Mutations in a minibinder designed against a bacterial DUF433 domain-containing protein

Target, a bacterial DUF433 domain-containing protein (possibly one domain of it): MNAHLITVDPEIHSGTPVFFGTRVPIRTLFDHLEAGDALEVFLDDFPSVSRDLAVAVLEEARTGLVADAHPA

Starting design, a 91-residue minibinder: MSEEERRRKLARRAKFRAVRKEIMAYAREKAEQLNEELGERYVEAFRMAVIAHMALLELRADDSLTAEELMRIYREAAERMFAAAKREQNQ

Here is the predicted structure of the unmutated complex.
């Protein structure tokens, strides 16, 4: 189910997790939300990330299954 | 076009802004506790879960819920996440 939500590629931001099919880091979504931006503001700023993809990542984070940007 | 609808949307945004502020303060306090017990990696996972839950709640919550009801719902979920994180260390 989660195989197509994120990409970790050494050639993209040195392996930082990004949304599948994009160069947008997962952490960028969370930074926007933590700063008080609604999801719609993030989607407007990063149109390569679909709403469905962003919501799917949020659901995975809520259940505790999040691709961690921290080094192993 | 409705003036009442516009007022409802503004009130909703203000309500969730207030709830978000309270929940982030609560989450920060619990994250410090987790850092002492479980380490920095669990702190980050917990923060992401809290932010995600808050965003999904804002996206999906019934407009009739008050700020107090929203904070109760969120605190209960956050307490379950906190308890689950501690249980995984016990296994």
């Amino acid at each position: 189910m989660n195989a197509h939500l994120i990409t970790v590629d050494p050639e993209i931001h040195s392996g930082t997790p990004v949304f599948f099919g994009t160069r947008v880091p997962i952490r960028t979504l969370f930074d926007h939300l933590e700063a008080g931006d609604a999801l719609e503001v993030f989607l407007d700023d990063f149109p390569s990330v679909s709403r469905d993809l962003a919501v799917a990542v949020l659901e995975e984070a809520r259940t505790g299954l999040v691709a961690d940007a921290h080094p192993a | 076009m409705s003036e009442e609808e516009r007022r409802r949307k503004l009130a909703r945004r203000a309500k969730f802004r207030a709830v978000r502020k309270e929940i982030m303060a609560y989450a920060r306090e619990k994250a410090e506790q987790l850092n002492e017990e479980l380490g920095e990696r669990y702190v980050e996972a917990f923060r992401m879960a809290v932010i995600a839950h808050m965003a999904l709640l804002e996206l999906r919550a019934d407009d009739s819920l008050t700020a107090e009801e929203l904070m109760r719902i969120y605190r209960e979920a956050a307490e379950r996440m906190f308890a689950a994180a501690k249980r995984e260390q016990n296994q």

The site was largely helical, with a nonpolar patch bordered by charged residues. Binder helix 2 laid Met48, Ile51, Ala52, Ala55 and Leu56 across target Phe30, Leu33, Leu58 and their neighbours, while binder Arg47 and Arg60 formed salt bridges with target Glu34 and Glu59, respectively. Nothing was tested at the bench, and all structures and binding effects are model predictions. Each variant was compared with its parent, the best design at that point.

Ala67Ser was predicted to make little difference to binding. Neither side chain at this helix 3 position made steady contact with the target, and the mutation was not kept.

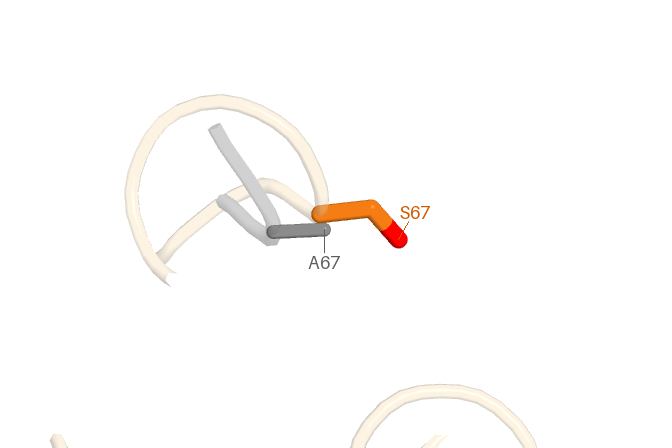
Ala67Ser, with the old side chain gray and the new one orange; target residues, blue in the close-ups, are too distant to appear here. Dashes in these pictures mark polar contacts in a single prediction; only those that persist from model to model count as bonds in the text.

Phe16Leu + Met48Glu was modelled as a better binder and became the parent. Position 16, in helix 1, had no steady target contact before or after. In helix 2, Met48 had rested against target Phe30 and Val66, whereas Glu48 touched only Phe30. The binder shifted: its Arg13 gained a salt bridge to target Glu40, its Arg20 a hydrogen bond to the backbone of target Leu33, and its His53 a contact with target Leu65. Binder Arg60 also no longer lay near the like charge of target Arg62. This repositioning may explain the gain, but neither mutation could be credited alone.

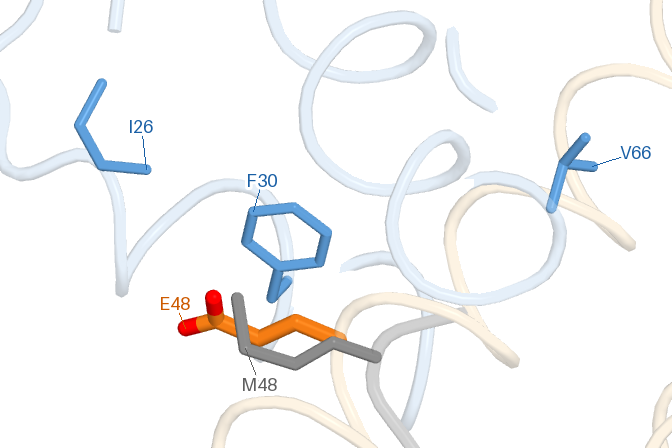
Met48Glu, with target Ile26, Phe30 and Val66.

The predicted grip of Leu56Arg + Tyr74Met was about as tight as before, so the parent stood. In helix 2, Leu56 had packed against target Leu58, Glu59 and Arg62. Arg56 paired with that glutamate but brought its positive charge against target Arg62. Met74, in helix 3, kept the tyrosine's contact with target Leu65, while binder Arg13 and Arg20 lost contacts. The gains and costs may have cancelled.

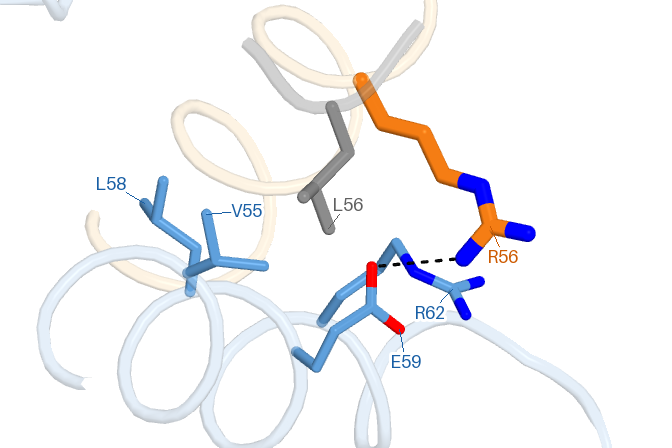
Leu56Arg, with target Val55, Leu58, Glu59 and Arg62.

For Arg60His, the computed outcome against the parent was a large loss, and the mutation was dropped. Histidine, shorter and mostly uncharged, did not preserve the salt bridge from helix 2 to target Glu59. Binder His53, Tyr74 and Ala77 also came away from target Leu65, suggesting that the bridge helped seat a wider stretch of the interface.

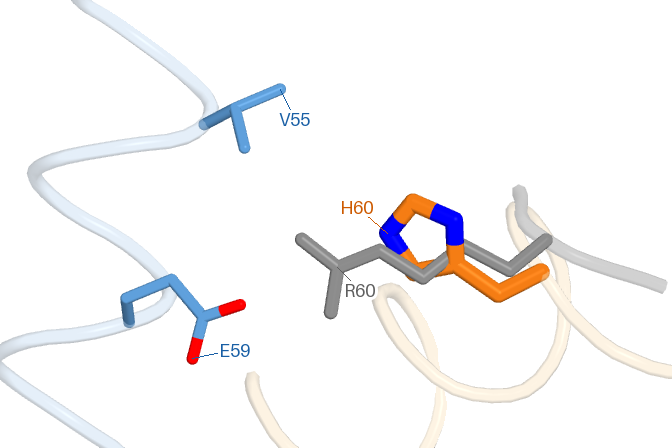
Arg60His, with target Val55 and Glu59.

Tyr42Phe gave a large predicted improvement and was carried into the parent. The mutation removed a hydroxyl from a helix 2 residue that had no steady target contact in either form. In helix 1, binder Arg13 exchanged its bridge to target Glu40 for a hydrogen bond to the backbone of target Gly36. Binder Arg20 gave up contacts with target Leu33 and Gly36 to lie against target Glu34 and bond to its backbone. An indirect effect on how the binder's helices sat is plausible, although the contacts did not explain the size of the gain.

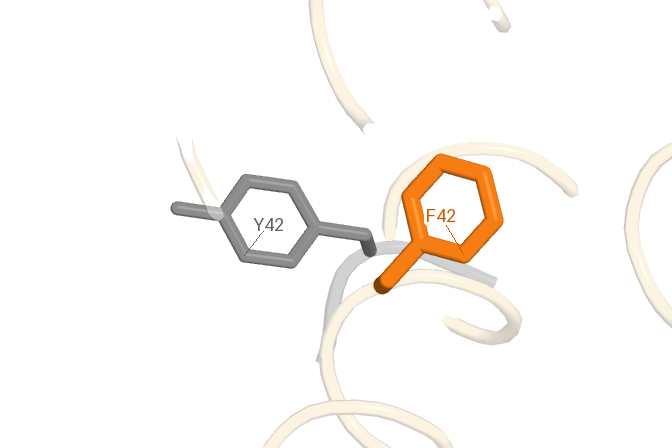
Tyr42Phe, with no target residue near enough to draw.

Arg47Glu was modelled as a worse binder and was set aside. In the parent, Arg47 of helix 2 bridged target Asp31 and Glu34, despite lying near target Arg27. Glu47 instead placed a negative charge beside target Glu34. Binder Arg20 lost its hold on that residue and binder Arg80 left target Ala67, although binder Phe46 gained a contact with target Leu65. Replacing attraction with repulsion probably accounted for the loss.

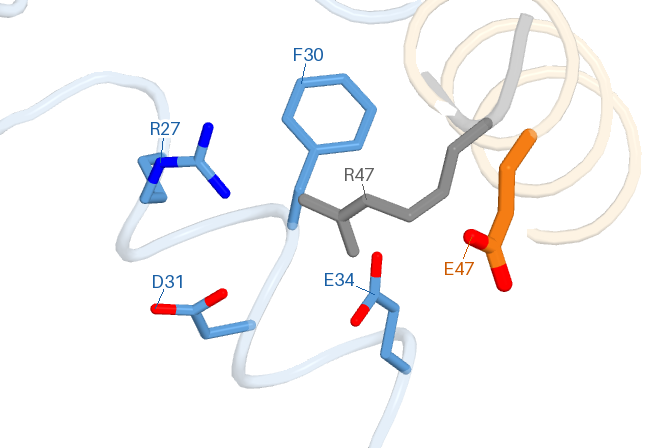
Arg47Glu, with target Arg27, Phe30, Asp31 and Glu34.

The Arg13Gln variant was expected to hold the target about as tightly as the parent, which was retained. The hydrogen bond from helix 1 to the backbone of target Gly36 disappeared without replacement, so it appeared to contribute little.

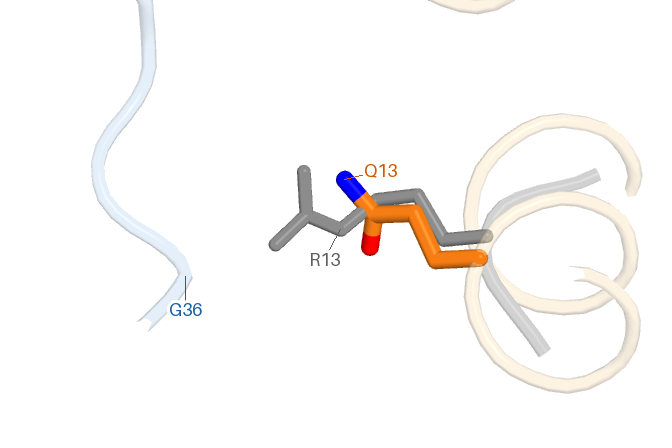
Arg13Gln, with target Gly36.

Relative to the parent, Ile51Trp produced a large loss in predicted binding and was discarded. Both side chains reached from helix 2 to target Phe30, Leu33 and Glu34. With tryptophan, however, binder Arg20 lost its contacts with target Glu34, and binder Glu44 lost a salt bridge to target Arg27. The bulky ring may have wedged the neighbouring surfaces apart.

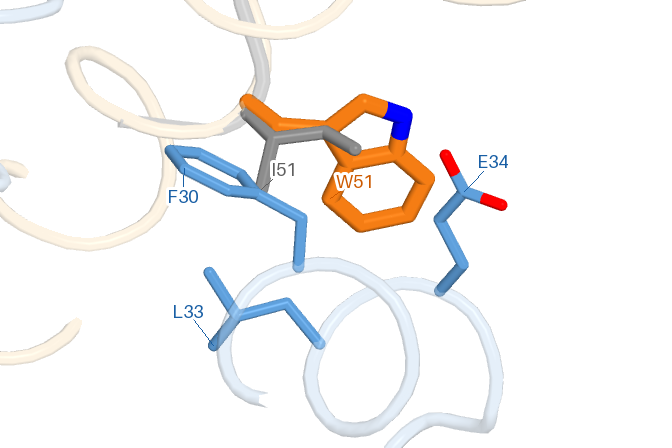
Ile51Trp, with target Phe30, Leu33 and Glu34.

Ala77Leu was predicted to impair binding and was not kept. Ala77, in helix 3, had sat against target Leu65. Leu77 made no steady target contact, and binder Ala49, His53 and Tyr74 also lost touch with target Leu65. The new side chain seemed to disrupt the cluster around that residue.

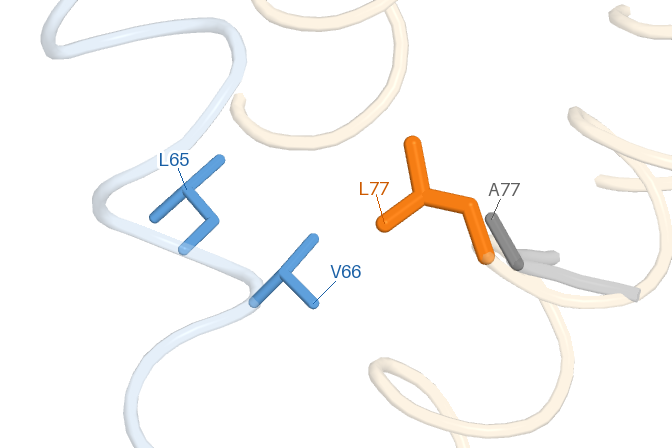
Ala77Leu, with target Leu65 and Val66.

Ala77Phe was modelled as a roughly neutral change, leaving the parent in place. The ring kept the contact with target Leu65 and added one with target Gly64, while binder Ala49 parted from target Leu65. Size alone therefore could not explain the leucine result; a flat ring may have fitted where a branched chain did not.

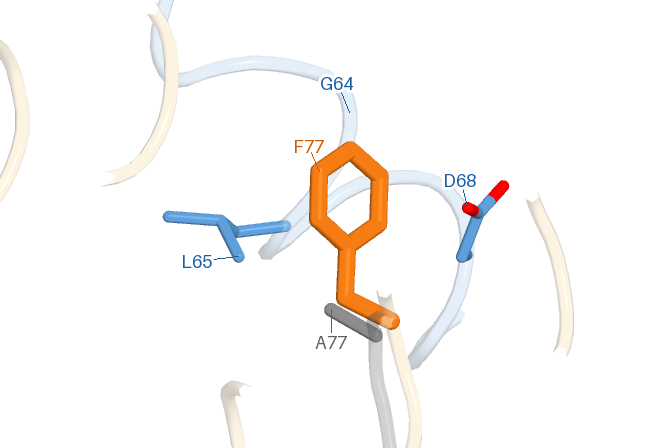
Ala77Phe, with target Gly64, Leu65 and Asp68.

The predicted grip of Arg47Asp + Arg80Ile was far looser than the parent's, and neither mutation was kept. Asp47 forfeited the bridges to target Asp31 and Glu34 and put a like charge near the latter, from which binder Arg20 again withdrew. In helix 3, Arg80 had hydrogen-bonded to the backbone of target Gly64 and Val66 and touched target Ala67. Ile80, whose side chain cannot donate hydrogen bonds, merely rested on target Val66. Both mutations could have contributed, but their effects were not separated.

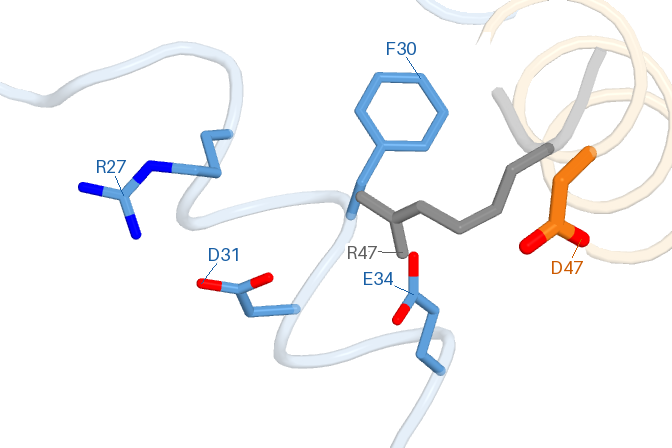
Arg47Asp, with target Arg27, Phe30, Asp31 and Glu34.

For Ala52Ile, the computed outcome was a large loss, and the parent stood. Ala52, in helix 2, had nestled against target Leu58, Ala61 and Arg62. The variant could not be placed reliably on the target, so its contacts were unknown, but isoleucine was probably too large for the space.

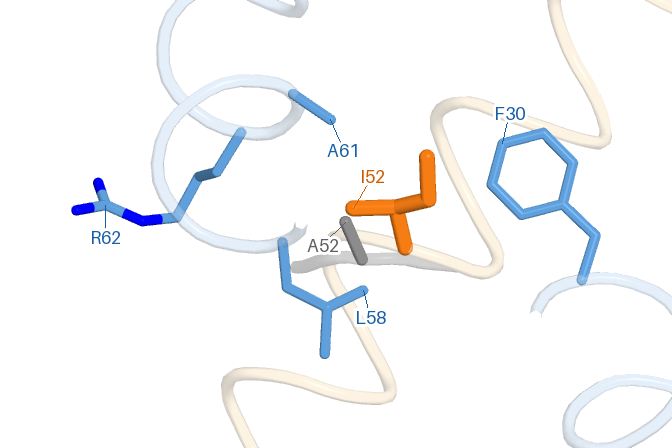
Ala52Ile, with target Phe30, Leu58, Ala61 and Arg62.

Arg17Lys + Ala52Gln was predicted to impair binding severely and was dropped. Again, no dependable binding arrangement emerged. Arg17, in helix 1, had only grazed target Gly36, whereas Ala52 lay within the main contact patch. Crowding at position 52 would agree with the isoleucine result, although an effect of Arg17Lys could not be excluded.

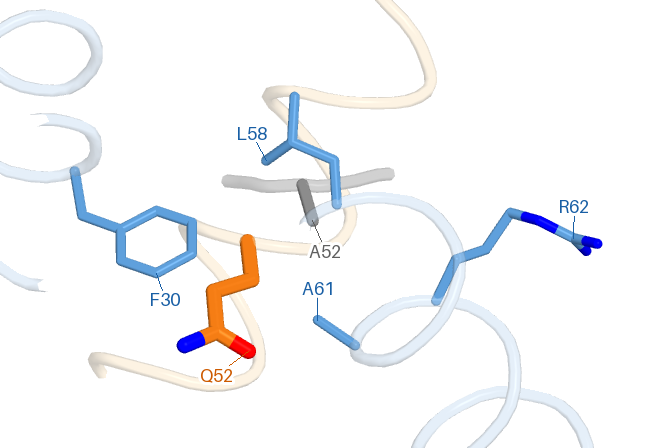
Ala52Gln, with target Phe30, Leu58, Ala61 and Arg62.

Ala77Val was modelled as a worse binder and was not adopted. Valine touched target Leu65 as alanine had, so the contacts did not explain the loss. With leucine also unfavorable and phenylalanine tolerated, branched aliphatic side chains may be a poor shape for this helix 3 position.

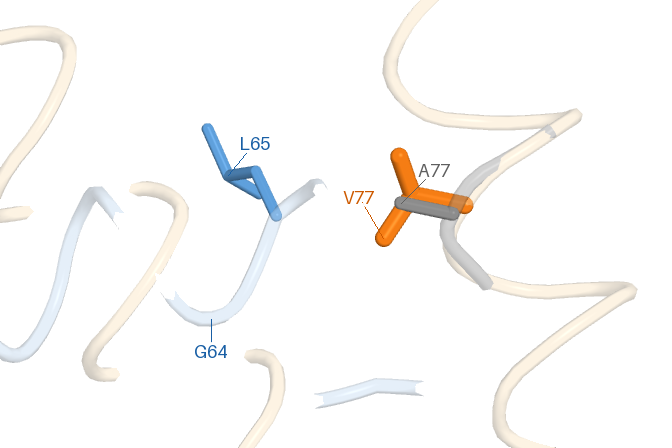
Ala77Val, with target Gly64 and Leu65.

The Leu56Glu variant was expected to hold the target more loosely and was set aside. Packing from helix 2 against target Leu58, Glu59 and Arg62 gave way to a negative charge beside target Glu59. Binder Arg60 lost its bridge to that residue and binder Arg80 left target Ala67, although binder Arg20 gained a bridge to target Glu34. Because arginine had been tolerated here, albeit alongside Tyr74Met in an earlier parent, the sign of the charge probably mattered.

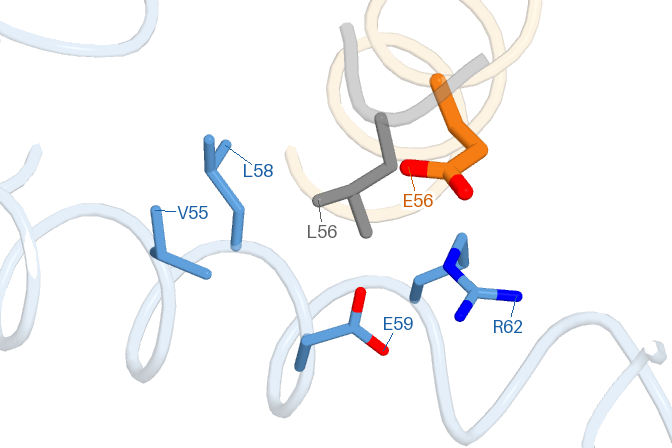
Leu56Glu, with target Val55, Leu58, Glu59 and Arg62.

Against the parent, the predicted outcome for Ala52Gly was essentially even, and alanine was retained. Its packing against target Leu58, Ala61 and Arg62 gave way to glancing contacts with target Phe30 and Leu58. Smallness apparently mattered more here than the methyl group's contacts.

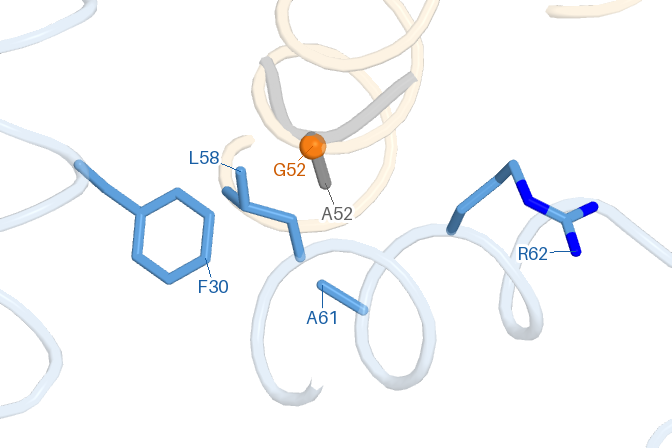
Ala52Gly, with target Phe30, Leu58, Ala61 and Arg62.

The best design overall carried Phe16Leu + Tyr42Phe + Met48Glu. It was predicted to bind far better than the starting design, and its interface was modelled with confidence.

Final design: MSEEERRRKLARRAKLRAVRKEIMAYAREKAEQLNEELGERFVEAFREAVIAHMALLELRADDSLTAEELMRIYREAAERMFAAAKREQNQ

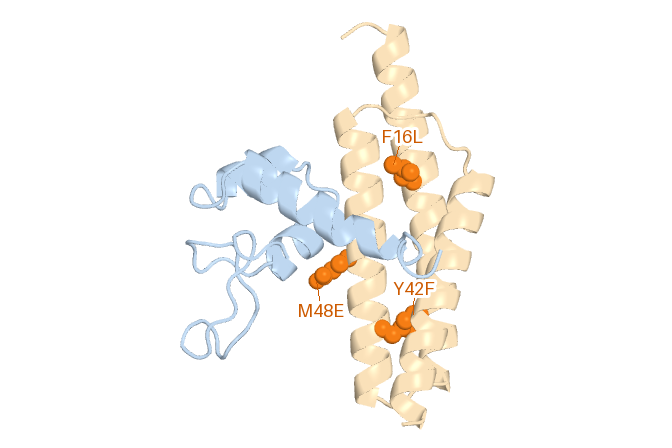
The final complex, with the target pale blue, the binder pale orange and the side chains that differ from the start as orange spheres.

Taken together, the predictions favored a closely fitting nonpolar face on binder helix 2, flanked by positive charges. Binder Ile51, Ala52, Ala55 and Leu56 covered the patch around target Phe30, Leu33 and Leu58, with alanine or glycine suiting position 52. Binder Arg47 paired with target Asp31 and Glu34, and binder Arg60 with target Glu59. Binder Ala49, His53, Tyr74 and Ala77 gathered around target Leu65, and binder Arg80 bonded to the adjacent target backbone, though its contribution was never isolated. The predictions also favored binder Phe42, away from the interface, and the pair Leu16 and Glu48. They disfavored acidic residues at binder positions 47 and 56, histidine at 60, tryptophan at 51, larger side chains at 52, and leucine or valine at 77.